Designing an antibody Fv against a DUF3969 family protein

The starting design was an antibody Fv set against a largely helical face of a DUF3969 family protein from Bacilli, with its heavy chain making most of the contacts. All structures and effects described here are a model's predictions, plausible but untested by experiment.

Target sequence: MNNKQSLEKIILIKILGIVNALEENLITIEEAEKILFSPYTIELLKTKKVSNEVLDILILGTELEDVLSLIPDKLNDSLSEIKQLSFQLLKQKNKYEIDDKVLR

Starting design: VH: EVKLQESGPSLVKPSQTLSLTCSVTGDFIYYHVRSWIRQFPGNRLEYMGFVFNSMYPNYNPSLKSRISITRDTSKNQYYLDLNSVTTEDTAVYYCANIKSGYWGQGTTVTVSS VL: DIELTQSPATLSVTPGNSVSISCRASQSLESDDNKNGLFWYQQKSHESPRLLIKYASTLQSGIPSRFSGSGSGTDFTLSINSVETEDLAVYFCQQRYEANITFGGGTKLEIK

Residues are numbered sequentially along each chain; those marked heavy or light belong to the binder, and all others to the target. In CDR-H1, heavy Phe28, Tyr30 and Tyr31 covered target Pro39, Ile42, Glu43 and Ile59. Heavy Val33, Phe50 and Phe52 gathered around a hydrophobic patch formed by target Val67, Leu70 and Ile71. Beside it lay an acidic stretch, where heavy Asn53 hydrogen-bonded to Glu63 and heavy Lys99 formed salt bridges with Glu65 and Asp66. Light Ala99 shared a backbone hydrogen bond with Leu70. This design was the first template.

1. The first variant combined heavy N53Y + light E98K. Heavy Asn53, in CDR-H2, had rested against Ile59 as well as bonding to Glu63, while light Glu98, in CDR-L3, had only grazed Leu70. The calculation favored the pair, which became the template. Heavy Tyr53 kept the Ile59 contact and the backbone hydrogen bond to Glu63, and heavy Tyr31 gained packing with Ile42 and a hydrogen bond to Glu43. Light Lys98 stayed peripheral. Better seating of CDR-H1 or a more positive charge near an acidic surface may have helped, but the two changes cannot be credited separately.

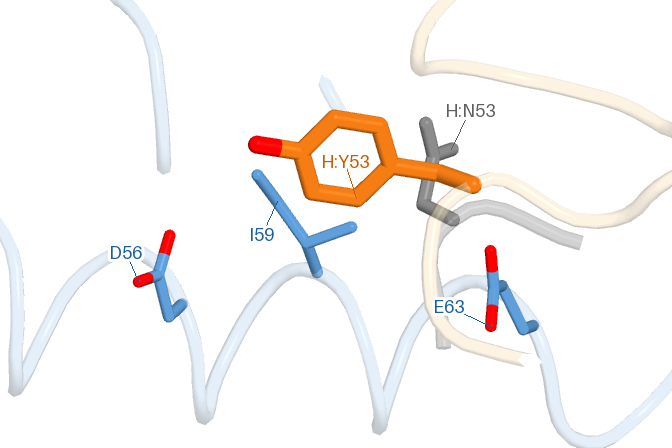
Heavy N53Y is shown beside Asp56, Ile59 and Glu63, with the old side chain gray, the new one orange and the target residues blue. The close-ups each come from a single predicted structure, whose polar contacts are dashed; some don't hold up in repeat predictions, and the text doesn't count them.

2. Heavy S54Y replaced a CDR-H2 serine that touched Leu60 and hydrogen-bonded to Glu63 through both backbone and side chain. Computed binding went down, and the serine was retained. The tyrosine lay against Asp56 and Leu60 but made neither bond to Glu63, and heavy Lys99 lost its salt bridge to Glu65. The extra packing probably could not repay the loss of well-placed polar contacts.

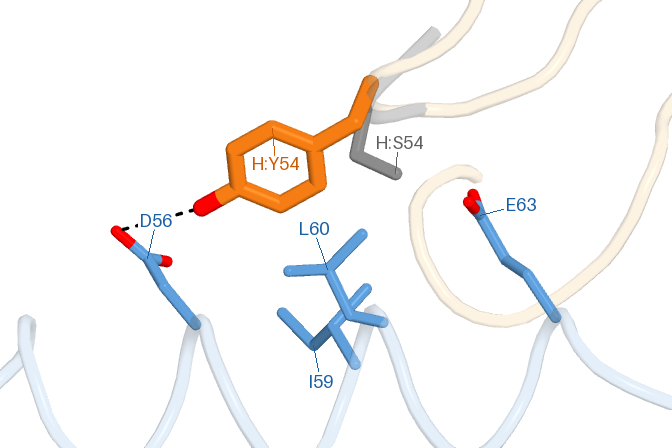
Heavy S54Y is shown with target Asp56, Ile59, Leu60 and Glu63.

3. Heavy V33D + Y53K changed the valine lying on Asp66 and Leu70 and the tyrosine lying on Ile59. The combination was predicted to be neutral, so the template stood. Heavy Lys53 formed a salt bridge with Asp56 and packed along Ile59 and Leu60, whereas heavy Asp33 found no lasting partner. Heavy Arg34 gained a salt bridge to Glu63, but the hydrogen bonds from heavy Ser54 to Glu63 and from light Ala99 to Leu70 disappeared. Gains and losses may have cancelled.

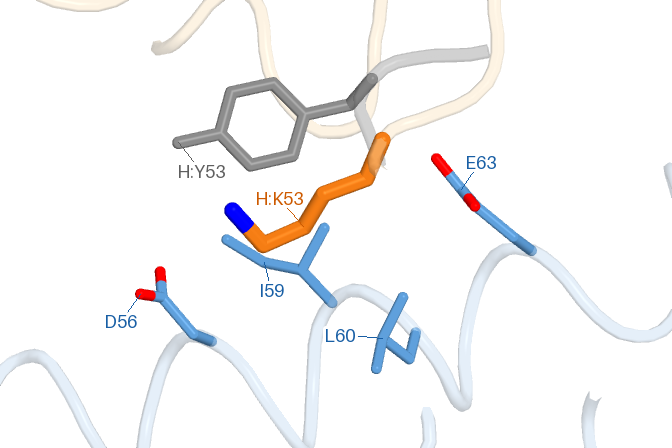
Heavy Y53K is shown with target Asp56, Ile59, Leu60 and Glu63.

4. Heavy V33R altered only the CDR-H1 valine that contacted Asp66 and Leu70. This variant scored below the template and was dropped. The arginine formed a salt bridge with Asp66 and hydrogen bonds with Thr62 but left Leu70, and heavy Tyr30, Tyr31 and Ser54 each lost a hydrogen bond. Despite its complementary charge, the long side chain appears to have unsettled its neighbors.

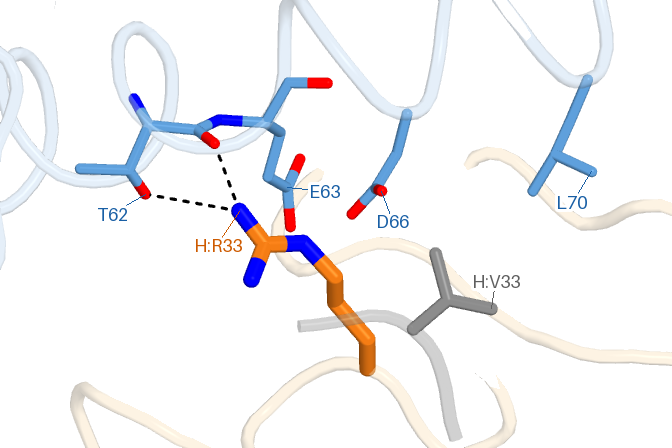
Heavy V33R is shown with target Thr62, Glu63, Asp66 and Leu70.

5. In CDR-L3, light R96M replaced an arginine that brushed Ser69 and Leu70. Computed binding held about level, and the change was not kept. Methionine did settle against Leu70, a reasonable match of nonpolar side chains, but this apparently offered no net advantage.

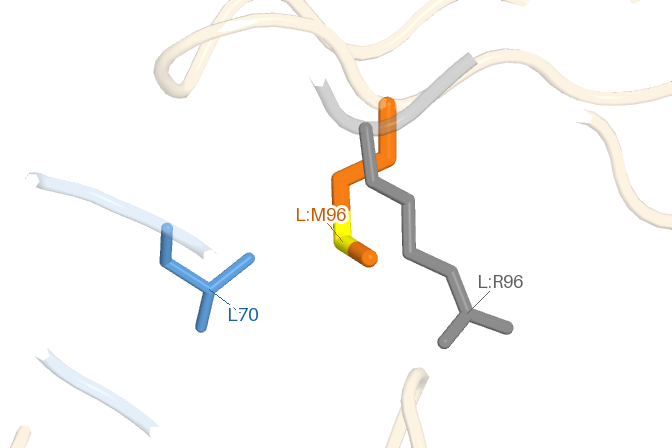
Light R96M is shown with target Leu70.

6. Heavy Y30E exchanged a CDR-H1 tyrosine that, in the template, hydrogen-bonded to Lys46 and leaned on Ile59. The modelled interaction was essentially unchanged, and tyrosine stayed. Glutamate formed a salt bridge with Lys46 while giving up Ile59, which suggests an even trade between charge pairing and aromatic packing.

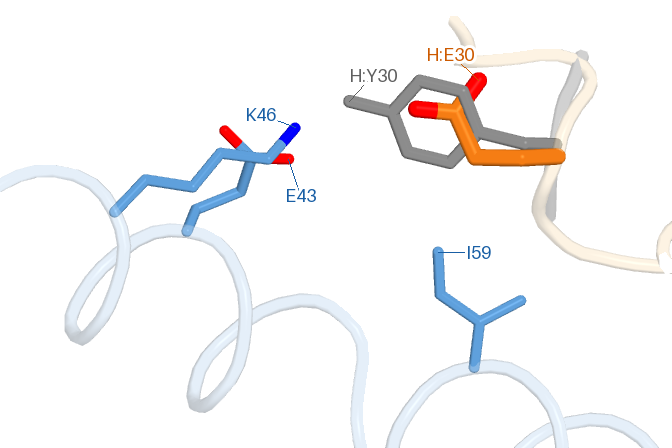
Heavy Y30E is shown with target Glu43, Lys46 and Ile59.

7. Heavy Y53D put aspartate in place of the tyrosine that contacted Ile59 and bonded through its backbone to Glu63. The change was disfavored by the calculation and discarded. The new carboxylate sat close to that of Glu63, and the binder shifted on the target. Heavy Tyr30 lost its bond to Lys46, and heavy Tyr31 came away from Pro39 and Ile42. Repulsion between like charges was the likely cause.

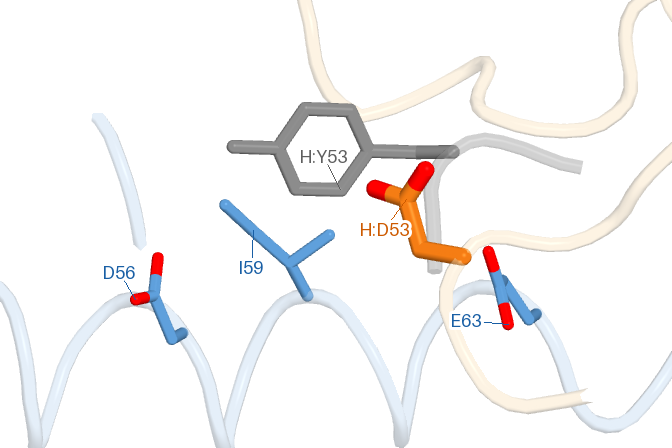
Heavy Y53D is shown with target Asp56, Ile59 and Glu63.

8. Heavy H32G removed a CDR-H1 side chain that made only glancing contact with Asp66. Computed binding went up, and this variant became the template. Glycine had no stable contact of its own, while Glu65 traded its salt bridge with heavy Lys99 for a hydrogen bond from light Tyr55. These contacts do not readily explain the gain; removing bulk or freeing the backbone may have let the loop sit more comfortably.

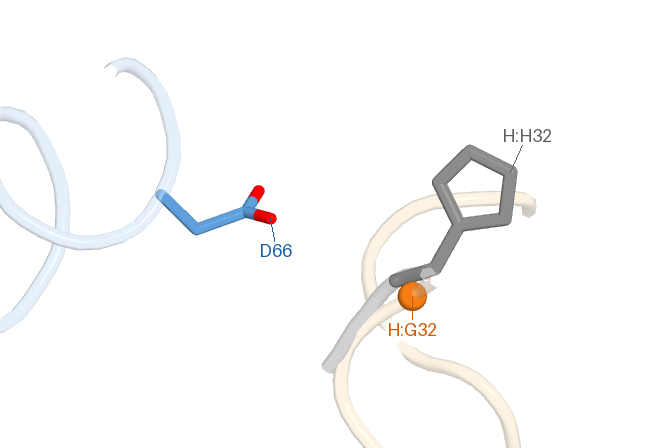
Heavy H32G is shown with target Asp66.

9. Light I101L swapped a CDR-L3 isoleucine at the fringe of Leu70 for its isomer. The variant scored level with the template, which was retained. Leucine made fuller contact with Leu70, but as with light Met96, more packing on this already covered residue seemed to add little.

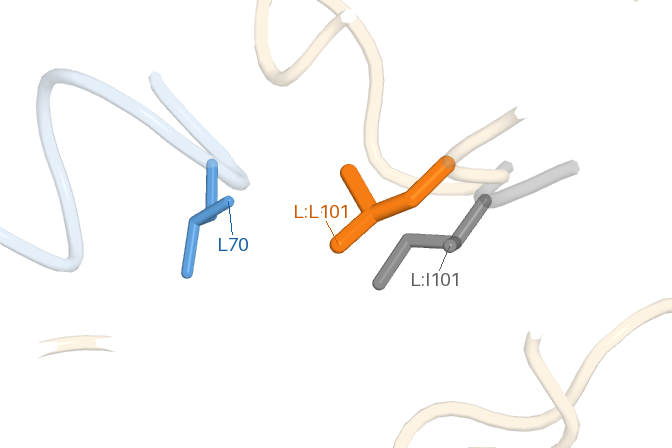
Light I101L is shown with target Leu70.

10. In CDR-H3, heavy K99P replaced the lysine that lay against Asp66 and formed a salt bridge with it. The modelled interaction became much weaker, and the change was rejected. Proline touched Asp66, Ser69 and Leu70 but could offer the carboxylate neither a charge nor a hydrogen bond. Heavy Phe52 also lost Leu70, and light Tyr55 its bond to Glu65. Loss of the polar partner for Asp66, perhaps compounded by a constrained backbone, probably accounted for the drop.

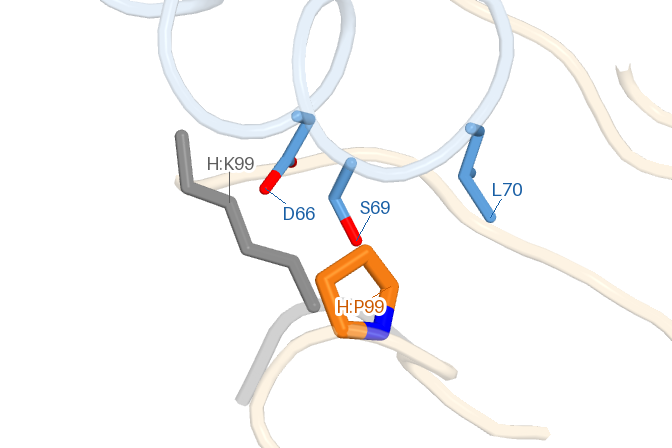
Heavy K99P is shown with target Asp66, Ser69 and Leu70, with the old binder laid onto the new pose.

11. Light Y55Q changed the CDR-L2 tyrosine that hydrogen-bonded to Glu65 and rested on Ser69. It was predicted to be neutral and was not adopted. Glutamine made no persistent contact, which implies that the tyrosine's interactions had been worth little overall.

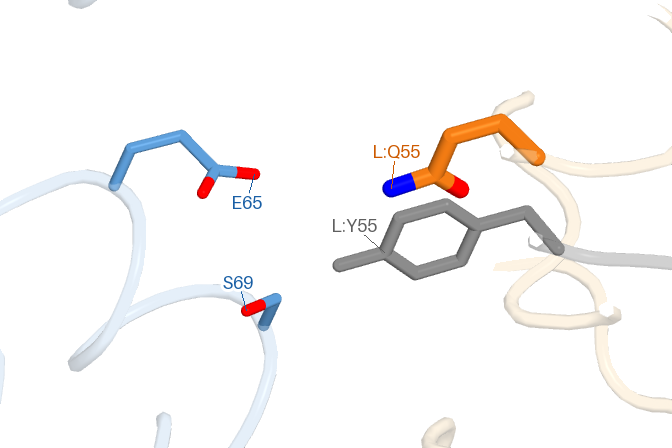
Light Y55Q is shown with target Glu65 and Ser69.

12. Light Y55F kept the ring that had met Ser69 but removed the hydroxyl that bonded to Glu65. Computed binding hardly moved, leaving the template as it was. Phenylalanine also failed to engage the target steadily. Together, the two replacements suggest that a hydrogen bond visible in a structure can be dispensable, perhaps because water serves the carboxylate equally well.

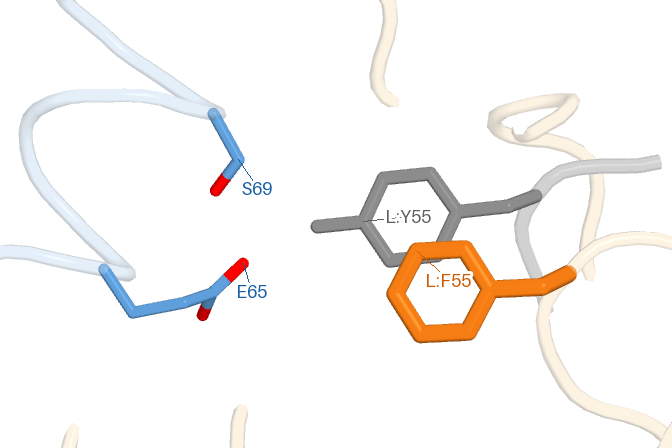
Light Y55F is shown with target Glu65 and Ser69.

13. Heavy G32E added an acidic side chain where glycine had made no regular contact. The change was predicted to be strongly deleterious, so glycine remained. Glutamate found no partner either. Although some packing appeared elsewhere, heavy Val33 and Phe52 lost Leu70, and heavy Lys99 no longer packed against Asp66. The harm was probably indirect, with bulk and negative charge disturbing the loops that faced the acidic stretch.

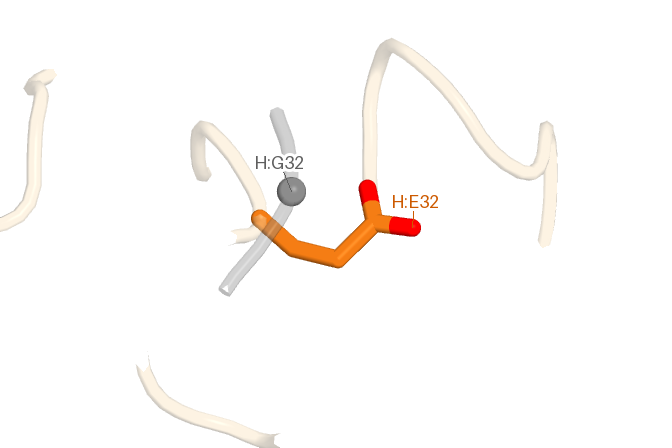
Heavy G32E is shown with no target residue near enough to be drawn.

14. Heavy K99H substituted histidine for the CDR-H3 lysine paired with Asp66. This variant scored above the template and took its place. Histidine still packed against Asp66, with a hydrogen bond replacing the salt bridge. A shorter, less flexible side chain may have satisfied the carboxylate at a lower cost in ordering and desolvation, while supplying the donor that proline lacked.

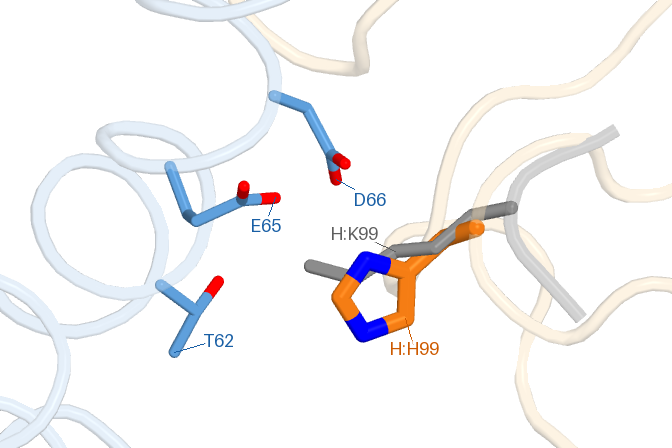
Heavy K99H is shown with target Thr62, Glu65 and Asp66.

15. Heavy Y53E returned to the tyrosine that touched Ile59 and made a backbone hydrogen bond to Glu63. Computed binding fell sharply, and tyrosine was kept. Glutamate preserved both local contacts, yet heavy Phe28 lost Glu43, and heavy Tyr31 lost its packing on Ile42 and its bond to Glu43. As with aspartate, a negative charge near Asp56 and Glu63 seems to have loosened the neighboring CDR-H1.

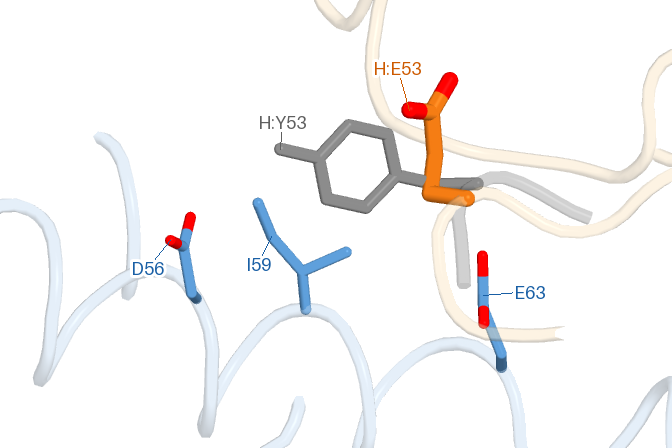
Heavy Y53E is shown with target Asp56, Ile59 and Glu63.

16. Heavy Y56K + H99K changed a CDR-H2 tyrosine with no lasting target contact and the histidine bonded to Asp66. The calculation disfavored the pair, and neither was carried forward. Heavy Lys99 regained its salt bridge to Asp66 and bonded to the backbone of Thr62, heavy Tyr53 gained a hydrogen bond to Asp56, and heavy Lys56 remained unengaged. The added contacts do not explain the decline. It agreed with the earlier preference for histidine, although the other change may have contributed.

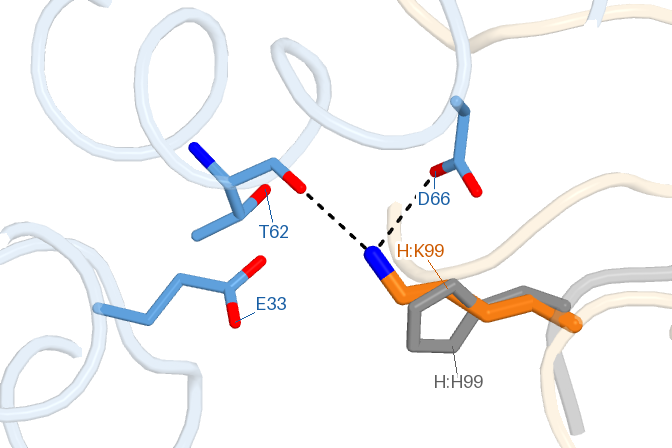
Heavy H99K is shown with target Glu33, Thr62 and Asp66.

17. Heavy Y56K + N58D altered the same noncontacting tyrosine and a CDR-H2 asparagine that skimmed Ile71. The modelled interaction weakened, and the template stood. Neither new residue held a contact with the target, so the cause was unclear. Heavy Y56K was shared with the preceding variant, hinting that the tyrosine supported its loop, but it was never tested alone.

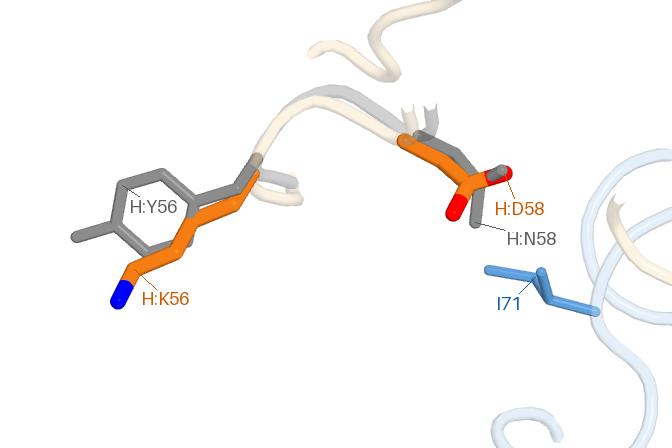
Heavy Y56K + N58D is shown with target Ile71.

The best design was variant 14, which carried heavy H32G + N53Y + K99H and light E98K. Its computed binding was far above that of the starting design, and its interface was predicted with moderate confidence.

Final design: VH: EVKLQESGPSLVKPSQTLSLTCSVTGDFIYYGVRSWIRQFPGNRLEYMGFVFYSMYPNYNPSLKSRISITRDTSKNQYYLDLNSVTTEDTAVYYCANIHSGYWGQGTTVTVSS VL: DIELTQSPATLSVTPGNSVSISCRASQSLESDDNKNGLFWYQQKSHESPRLLIKYASTLQSGIPSRFSGSGSGTDFTLSINSVETEDLAVYFCQQRYKANITFGGGTKLEIK

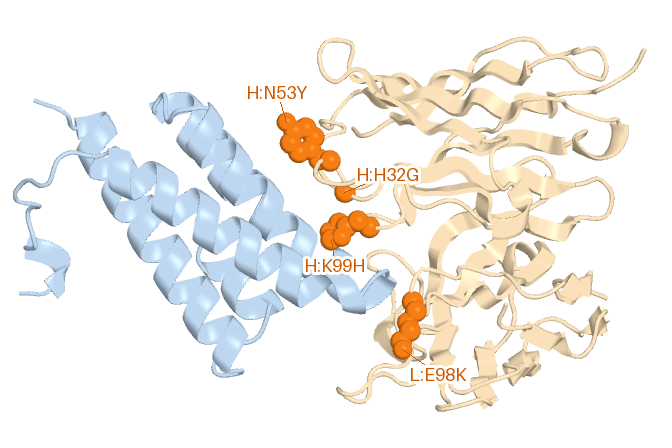
The whole final complex is shown with the target pale blue, the binder pale orange and the side chains that differ from the start as orange spheres.

The predictions favor a binder that covers target Val67, Leu70 and Ile71 with nonpolar side chains, here heavy Val33, Phe50, Phe52 and Met55, backed by the main-chain bond from light Ala99. At the adjoining acidic stretch they favor compact hydrogen-bond donors: serine at heavy 54 for Glu63 and histidine at heavy 99 for Asp66. Glycine is preferred at heavy 32. Tyrosine at heavy 53 suits Ile59, though its benefit was seen only together with light Lys98, and the rings of heavy Phe28 and Tyr31 extend the interface over target Pro39, Ile42 and Glu43. Heavy 30 and light 55, 96 and 101 tolerated the replacements tried.

The predictions argue against acidic residues at heavy 32 or 53, arginine at heavy 33, a bulky ring at heavy 54 and proline at heavy 99. Although this surface is acidic, a new salt bridge did not reliably raise computed binding, so an added charge should be weighed against the packing and hydrogen bonds it displaces.